Mutating a minibinder against a GntR family regulator

The target, a GntR family transcriptional regulator: MIEIDLKSRKSIYEQVVRGIKEQILSGIIAPESKLPSVRELSKELTVNPNTVQKAFRHLESQGYIYSVSGVGSFAHSPQDIQPDERMIAQSMAQIRDDIRDLRMIIPDSHRFETTITSLLSELRESHLQGSHRSESPISESNHAAQPHTNTSKESQ

The starting binder, 67 residues long: MSELERELERRLEELMERFPDDPPAVRAARRLIRRLREAKSPGDRRRAIEAILRFLAAVYEELERRQ

In silico complex, binder last:
Amino acid sequence: MIEIDLKSRKSIYEQVVRGIKEQILSGIIAPESKLPSVRELSKELTVNPNTVQKAFRHLESQGYIYSVSGVGSFAHSPQDIQPDERMIAQSMAQIRDDIRDLRMIIPDSHRFETTITSLLSELRESHLQGSHRSESPISESNHAAQPHTNTSKESQ
Amino acid sequence: MSELERELERRLEELMERFPDDPPAVRAARRLIRRLREAKSPGDRRRAIEAILRFLAAVYEELERRQ
């Protein structure tokens, strides 16, 4: 499920949060499915239950999971995850810095712009074909990813 | 539309009545009903049905454990 790298510079907490986010967004954790409990996941990963609990609270505050009292935590559908303006701004700031660095690597403006456009096209294509477009030829998902319907989702 | 879809919607509505103090569960049930009703393609409809089945199975399994 989630692999914890003890040699990573990222904390165990950060790795748990990121792993769950990636599995939800990729569909490995199916939309609206129940996640393992804090206890079950802490045993599976050999991680302090308090760390898993903190990760779950963070994921819930970010809208990746929700709780049903007496039942457990469930994964949101990716299209129901509402953007947080502050998180968007933080991500955009990092992207802007990375793009500046890329421009120094690729000083030719045409090639730079083509590279960025190609990346955006690649990301769009990957979204349409499913969540697991790694170099593996095997897709376990039988569904095409979301079709081009984007999402007038209505949450209450 | 189909009898299955009507039954799934009825089950979600019953669930909303069981959790009046749990707004996230009510919001989830409402989203699932709306997604099923708004599905335009057979693929979207299938995904909506599968999501409802996963949600309902997990919830009713836990309710049976608690009794």
């Amino acid at each position: 499920m989630i692999e914890i790298d003890l040699k990573s510079r990222k904390s165990i907490y950060e790795q748990v949060v990121r792993g769950i986010k990636e599995q939800i967004l990729s569909g490995i954790i199916a939309p609206e499915s129940k996640l393992p409990s804090v206890r079950e996941l802490s045993k599976e990963l050999t991680v302090n239950p308090n760390t898993v609990q903190k990760a779950f609270r963070h994921l819930e505050s970010q809208g990746y999971i929700y709780s049903v009292s007496g039942v457990g935590s469930f994964a949101h559908s990716p299209q129901d995850i509402q953007p947080d303006e502050r998180m968007i701004a933080q991500s955009m700031a990092q992207i802007r810095d990375d793009i500046r660095d890329l421009r120094m690597i690729i000083p030719d403006s045409h090639r730079f712009e083509t590279t960025i456009t190609s990346l955006l096209s690649e990301l769009r294509e990957s979204h349409l074909q499913g969540s697991h477009r790694s170099e593996s030829p095997i897709s376990e998902s039988n569904h095409a990813a979301q079709p081009h319907t984007n999402t007038s989702k209505e949450s209450q | 539309m189909s009898e299955l879809e009507r039954e799934l919607e009825r089950r979600l509505e019953e669930l909303m009545e069981r959790f009046p103090d749990d707004p996230p569960a009510v919001r989830a049930a409402r989203r699932l009903i709306r997604r099923l009703r708004e599905a335009k393609s057979p693929g979207d409809r299938r995904r909506a049905i599968e999501a409802i089945l996963r949600f309902l199975a997990a919830v009713y399994e836990e309710l049976e454990r608690r009794q």

The target's site combines a hydrophobic patch on its strands (Tyr66, Val68, Val71, Phe74), loops around Glu32 and Ser69, and a helix bearing Asp80. The binder meets it with its second and third helices and the loop preceding them. All structures and binding effects here are computed; none is measured in a laboratory. Each candidate is made from, and compared with, the incumbent, the best design so far. Mutations are always in the binder.

Problem. Binder Arg35 forms salt bridges with target Glu32 and Asp80 and hydrogen-bonds to Ser77. Binder Arg54 lies against target Ala30 and Ser33 and hydrogen-bonds to the Pro31 backbone. What do Arg35Tyr and Arg54Tyr do?

Solution. Computed binding goes down sharply, and the candidate has no reliable placement on the target. Tyrosine cannot form salt bridges, a likely cost at 35, though either mutation could be responsible.

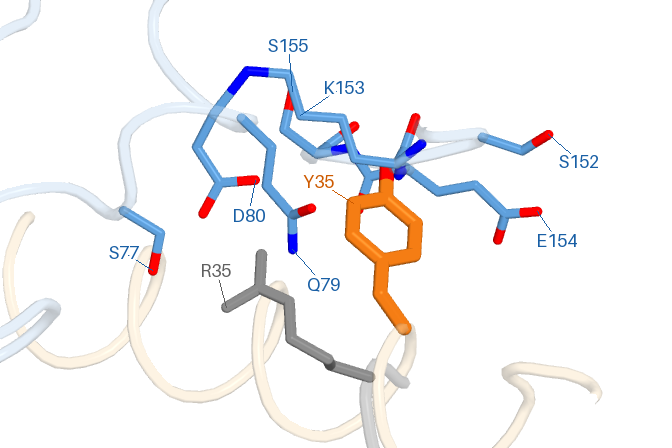
Arg35Tyr laid onto the incumbent's pose near target Ser77 and Asp80, with the old side chain gray, the new one orange and target residues blue. Throughout, dashed lines are the polar contacts of just the one model drawn; a bond that most other predictions lack is treated as absent in the text.

Problem. Binder Phe55 rests on target Tyr66, Val68 and Phe74, while Arg47 has no steady contact. How does a candidate with Arg47Gln and Phe55Arg fare?

Solution. The modelled interaction gets much weaker, with no dependable pose. Putting a charge against the hydrophobic patch is the probable cause.

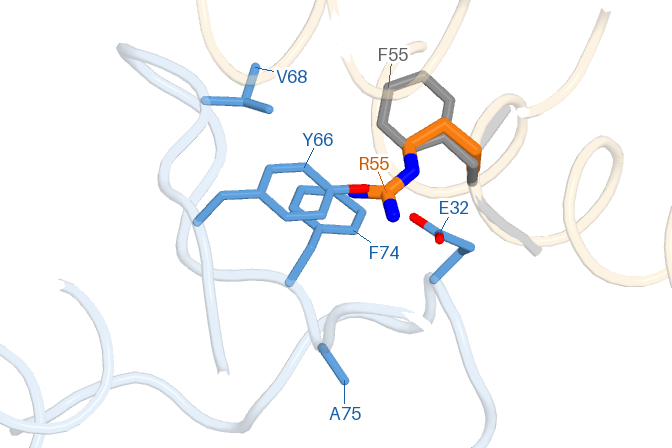
Phe55Arg laid onto the incumbent's pose, with target Tyr66, Val68 and Phe74.

Problem. Binder Arg31 pairs with target Glu32 and Asp80, and binder Ala58 touches target Lys34 and Phe74. What follows from Arg31Tyr with Ala58Ile?

Solution. Computed binding falls a long way, and the pose becomes uncertain. Position 31 loses its charge, and isoleucine may crowd the space at 58; the two effects cannot be separated.

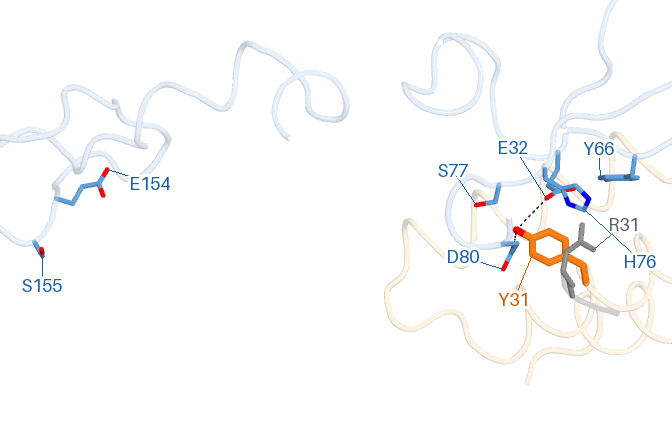
Arg31Tyr with target Glu32, Tyr66 and Asp80.

Problem. Neither Arg34 nor Glu50 of the binder holds a steady contact with the target. What happens with Arg34Gln and Glu50Arg?

Solution. The modelled interaction weakens, and no trustworthy pose emerges. The contacts do not explain this.

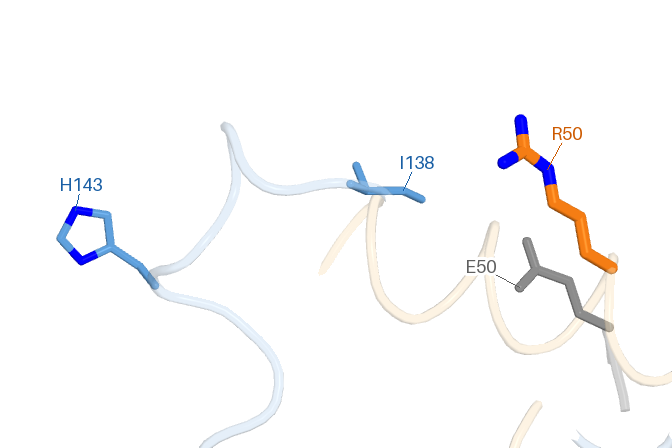
Glu50Arg with target Ile138 and His143.

Problem. Binder Arg35 reaches target Glu32, Ser77 and Asp80, and Phe55 covers the hydrophobic patch. What is the effect of Arg35His and Phe55Asn?

Solution. Computed binding drops steeply, leaving the placement unresolved. Histidine is shorter than arginine and mostly neutral, while asparagine is small and polar, so both charge pairing and packing plausibly suffer.

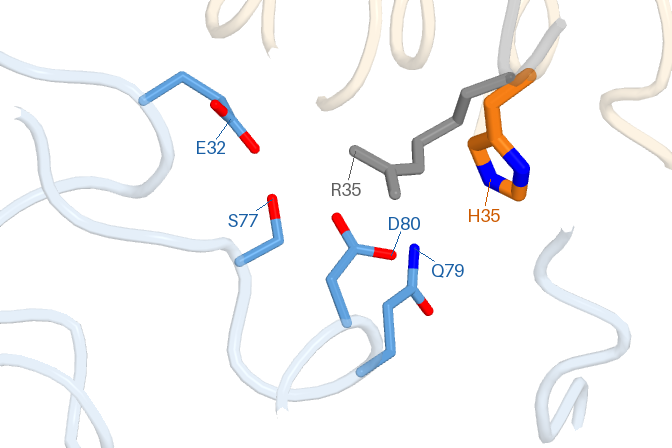
Arg35His laid onto the incumbent's pose, with target Glu32, Ser77 and Asp80.

Problem. Binder Arg34 and Arg47 both lack a lasting target contact. Where do Arg34His and Arg47Gln lead?

Solution. Computed binding is essentially unchanged, and the incumbent stays. Neither new residue engages the target, although binder Arg66 gains a hydrogen bond to the backbone of target Gly70. Since Arg47Gln is tolerated here, its earlier partner, Phe55Arg, probably caused that loss.

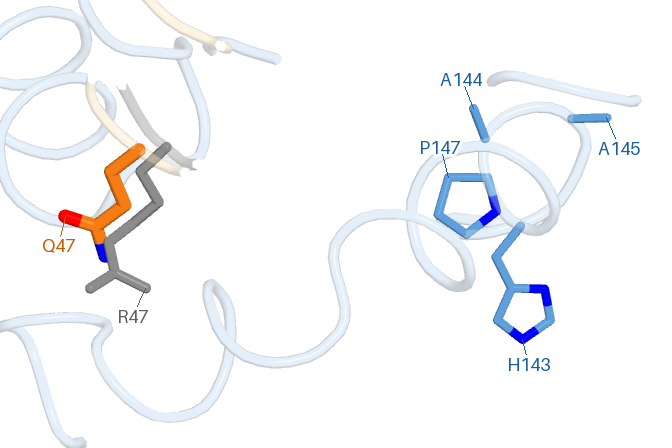
Arg47Gln with target His143, Ala144, Ala145 and Pro147.

Problem. Binder Arg27 has no steady partner, whereas Arg54 touches target Ala30, Pro31 and Ser33. How do Arg27Lys and Arg54Lys compare with the incumbent?

Solution. The modelled interaction is far weaker, with no settled pose. Both mutations preserve charge, so charge alone is not enough. Lysine may reproduce the hydrogen bond to target Pro31 poorly, but an effect at 27 remains possible.

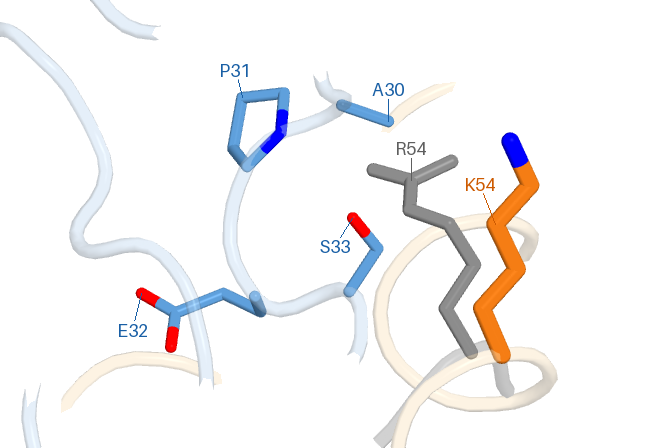
Arg54Lys with target Ala30, Pro31, Glu32 and Ser33.

Problem. Binder Glu50 makes no steady contact, and Phe55 sits against target Tyr66, Val68 and Phe74. What comes of Glu50Leu and Phe55Tyr?

Solution. Computed binding goes down heavily, and the binder cannot be placed with confidence. Tyrosine's hydroxyl may be awkward to bury in the patch. However, an earlier candidate lacking Glu50 also lost ground, so that mutation may contribute.

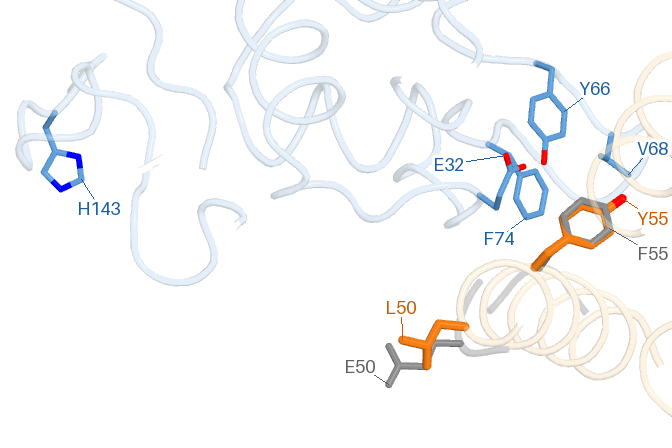
Phe55Tyr and Glu50Leu with target Glu32, Tyr66, Val68, Phe74 and His143.

Problem. Binder Phe19 leans on target Val68 from a loop, and Glu50 has no regular partner. What results from Phe19His and Glu50Ile?

Solution. The modelled interaction gets weaker, and its geometry is doubtful. Polar histidine probably suits Val68 less well. All three candidates replacing Glu50 have now declined, hinting at a role its contacts do not show, though each carries another mutation.

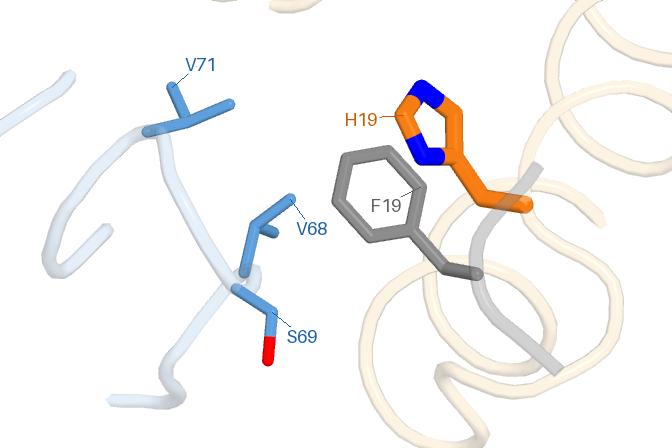
Phe19His with target Val68, Ser69 and Val71.

Problem. Binder Arg54 lies along target Ala30, Pro31 and Ser33, and Ala58 meets target Lys34 and Phe74. What do Arg54Asn and Ala58Pro bring?

Solution. Computed binding goes up, and this candidate becomes the incumbent. Asn54 keeps the hydrogen bond to the Pro31 backbone and the Ser33 contact, while Pro58 retains alanine's partners. The pose shifts, and binder Phe55 gains a backbone-to-backbone hydrogen bond with target Glu32. Proline usually disturbs helices, but here it and the shorter asparagine may let the helix settle closer. Neither mutation can be credited alone.

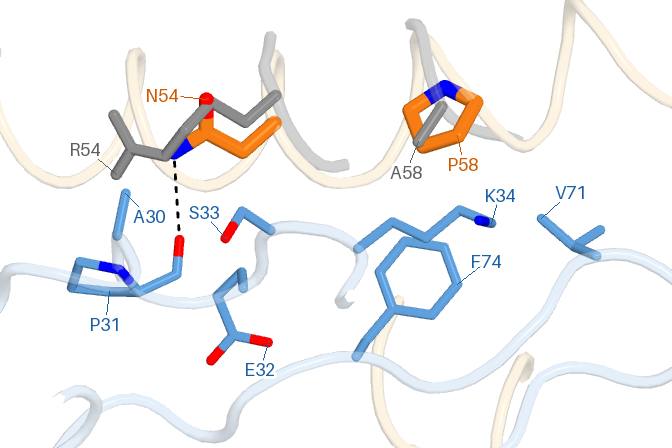
Arg54Asn and Ala58Pro with target Pro31, Glu32, Ser33, Lys34 and Phe74.

Problem. Binder Arg35 still engages target Glu32, Ser77 and Asp80, and Pro58 nestles against target Lys34 and Phe74. What about Arg35Met and Pro58Leu?

Solution. A large fall in computed binding follows, along with an unreliable pose. Methionine offers length without charge, and leucine, like isoleucine before it, may be too bulky at 58.

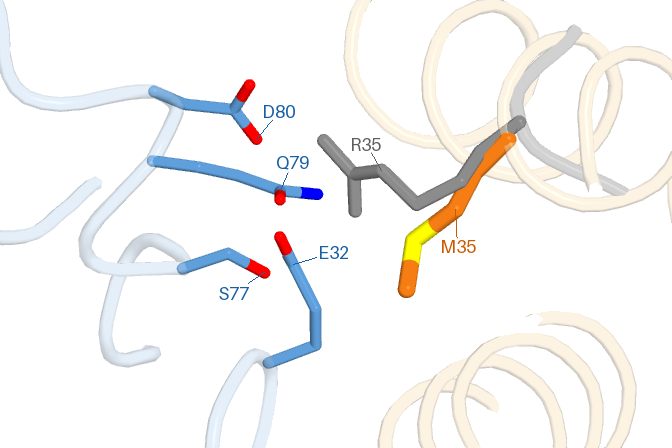
Arg35Met laid onto the incumbent's pose, with target Glu32, Ser77 and Asp80.

Problem. Binder Asp22, initially hydrogen-bonded to target Ser69, has no steady contact in the incumbent. Pro24 only grazes target Tyr66 and Ser67. How do Asp22Ser and Pro24Gly fare?

Solution. The modelled interaction gets stronger, and both mutations are carried forward. Ser22 touches Ser69 and hydrogen-bonds to its backbone, while Gly24 brushes Tyr66, Ser67 and Val68. A small hydroxyl side chain may fit this loop better, and glycine's flexibility could help it get there.

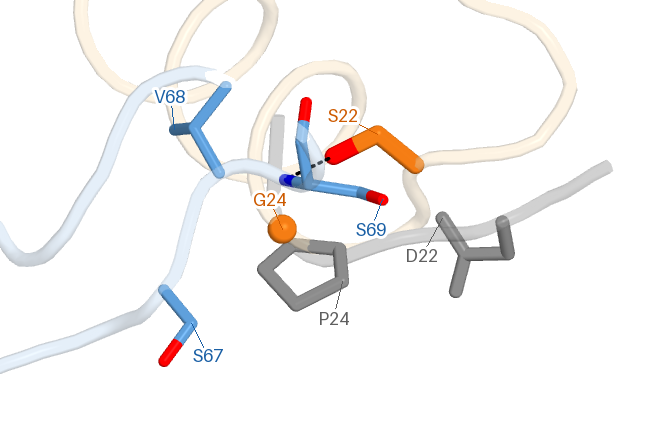
Asp22Ser and Pro24Gly with target Ser67, Val68 and Ser69, the old binder laid onto the new pose.

Problem. Binder Leu15, in the first helix, has no steady target contact, and Arg35 links to target Glu32, Ser77 and Asp80. What is the effect of Leu15Val and Arg35Lys?

Solution. Computed binding rises, giving a new incumbent. Lys35 keeps the Asp80 salt bridge and Ser77 hydrogen bond but gives up Glu32. Val15 makes no steady contact, and binder Arg66 gains a hydrogen bond to the backbone of target Ser69. Unlike tyrosine, histidine and methionine, lysine preserves a full positive charge, which probably explains why it is accepted. The source of the gain is less clear.

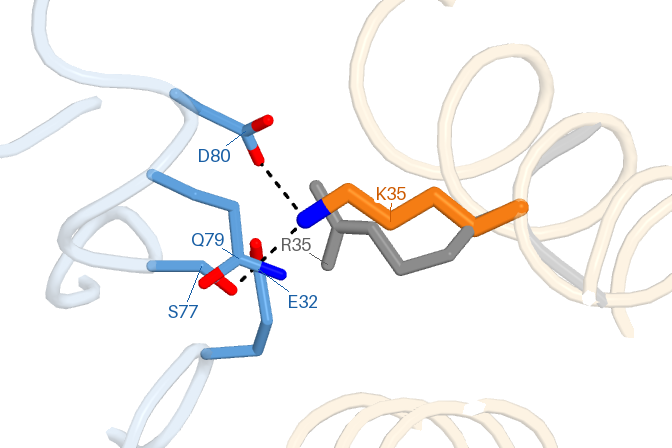
Arg35Lys with target Glu32, Ser77, Gln79 and Asp80.

Problem. Binder Arg31 bridges target Glu32 and Asp80, and binder Leu32 rests against that same glutamate. What happens with Arg31Val and Leu32Tyr?

Solution. The modelled interaction weakens greatly. Val31 hardly reaches Asp80, and binder Lys35 loses its hydrogen bond to target Ser77. Tyr32 touches and hydrogen-bonds to Glu32, but this apparently cannot repay two lost salt bridges.

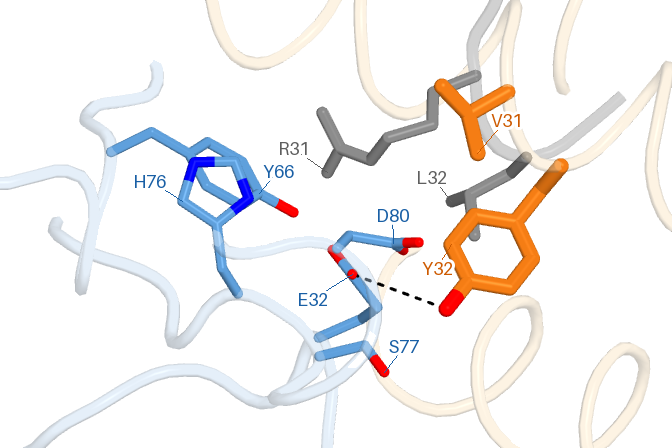
Leu32Tyr and Arg31Val with target Glu32, Tyr66, Ser77 and Asp80.

Problem. Binder Ala25 sits on target Val68, and Arg65 has no steady partner. What do Ala25Ile and Arg65Tyr do?

Solution. Computed binding goes far down. Ile25 still touches Val68, and Tyr65 finds no steady partner. Elsewhere, binder Phe19, Phe55 and Val59 lose contact with target Val68, Tyr66 and Phe74, respectively. The larger isoleucine may prop the surfaces apart.

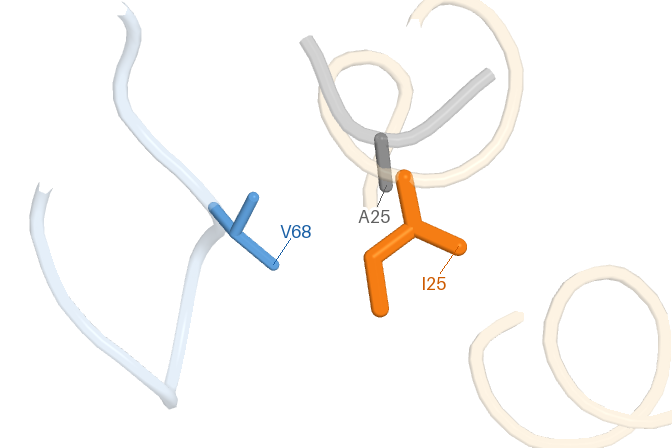
Ala25Ile with target Val68.

Problem. Binder Phe19 now covers target Val68 and Val71, and Arg31 pairs with target Glu32 and Asp80. What follows from Phe19Leu and Arg31Tyr?

Solution. The modelled interaction becomes much weaker. Leu19 only skims Val68. Tyr31 touches both acids and hydrogen-bonds to Asp80, but the salt bridges are gone, as is the bond from binder Lys35 to target Ser77. Reduced hydrophobic coverage and lost charge probably both matter.

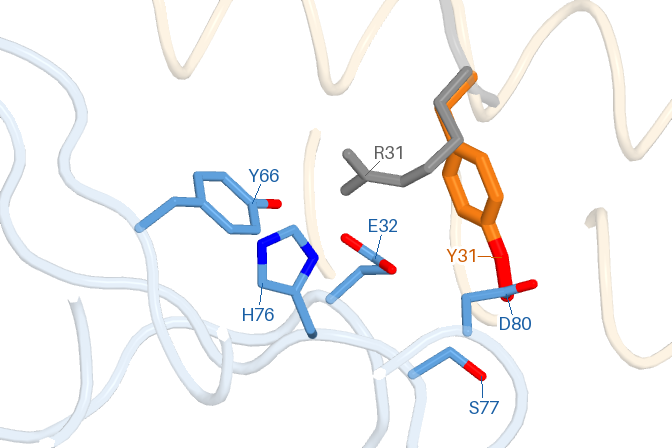
Arg31Tyr with target Glu32, Ser77 and Asp80.

Problem. Binder Asp21 lightly brushes target Ser69, and binder Arg66 hydrogen-bonds to that serine's backbone. How do Asp21Glu and Arg66Ile compare with the incumbent?

Solution. Down goes computed binding, and neither new residue holds a steady contact. Isoleucine's side chain cannot donate a hydrogen bond, a likely reason, though the mutation at 21 may share responsibility.

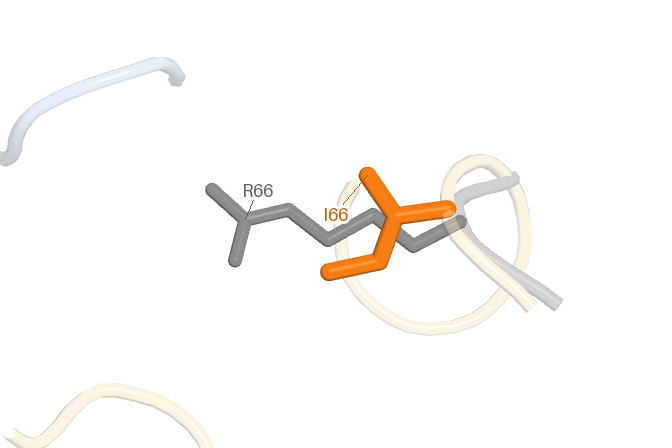
Arg66Ile, with the old binder laid onto the new pose and no target residue near enough to draw.

Problem. Binder Asp21 is in faint contact with target Ser69, and binder Leu32 lies against target Glu32. What results from Asp21Ser and Leu32Asp?

Solution. Computed binding declines sharply, with no credible pose. Aspartate at 32 would face a like charge and may also loosen the binder's own packing. An effect of losing Asp21 cannot be excluded.

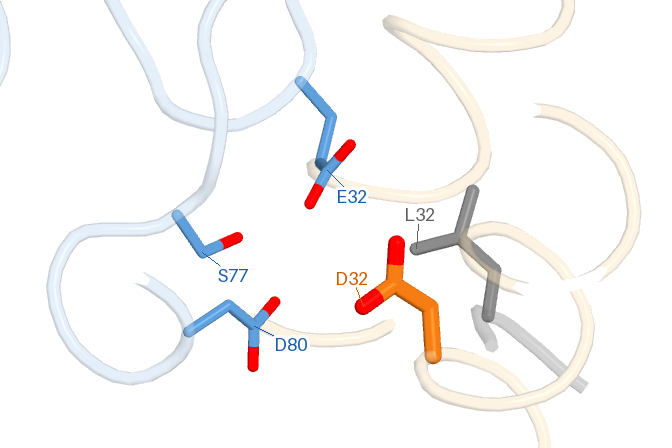
Leu32Asp laid onto the incumbent's pose, with target Glu32, Ser77 and Asp80.

The best design overall carries Leu15Val, Asp22Ser, Pro24Gly, Arg35Lys, Arg54Asn and Ala58Pro. Its modelled interaction is far stronger than that of the starting binder, and its interface is predicted with confidence.

Its sequence: MSELERELERRLEEVMERFPDSPGAVRAARRLIRKLREAKSPGDRRRAIEAILNFLAPVYEELERRQ

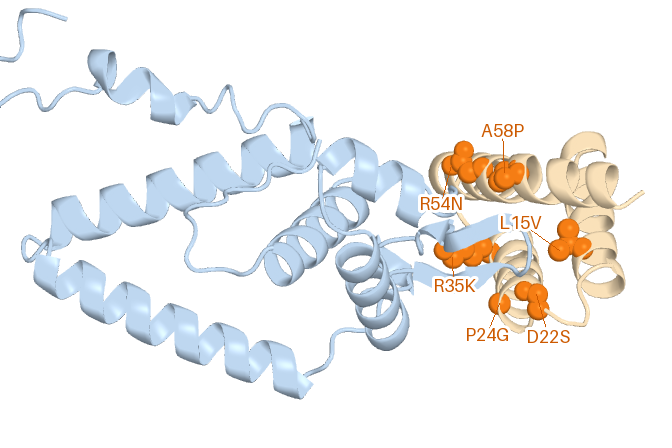
The final complex, with the target pale blue, the binder pale orange and side chains that differ from the start as orange spheres.

What does this target want? Mutations came in pairs, so preferences at single positions are inferences. Over the target's Tyr66, Val68, Val71 and Phe74, the predictions favor nonpolar cover: phenylalanine at binder positions 19 and 55, supported by Val59, Ala25 and Ala28, with compact proline at 58. Facing target Glu32 and Asp80, they favor positive charge, Arg31 and Lys35, with Leu32 alongside. At the edges they favor hydrogen-bond donors to the target's backbone: binder Asn54 for Pro31, and binder Ser22 and Arg66 for Ser69.

The predictions disfavor neutral residues at binder positions 31 and 35, polar groups at 19 and 55, a smaller side chain at 19, bulk at 25 and 58, and an acid at 32. They also suggest caution in replacing Glu50 or Asp21, however little those residues touch the target.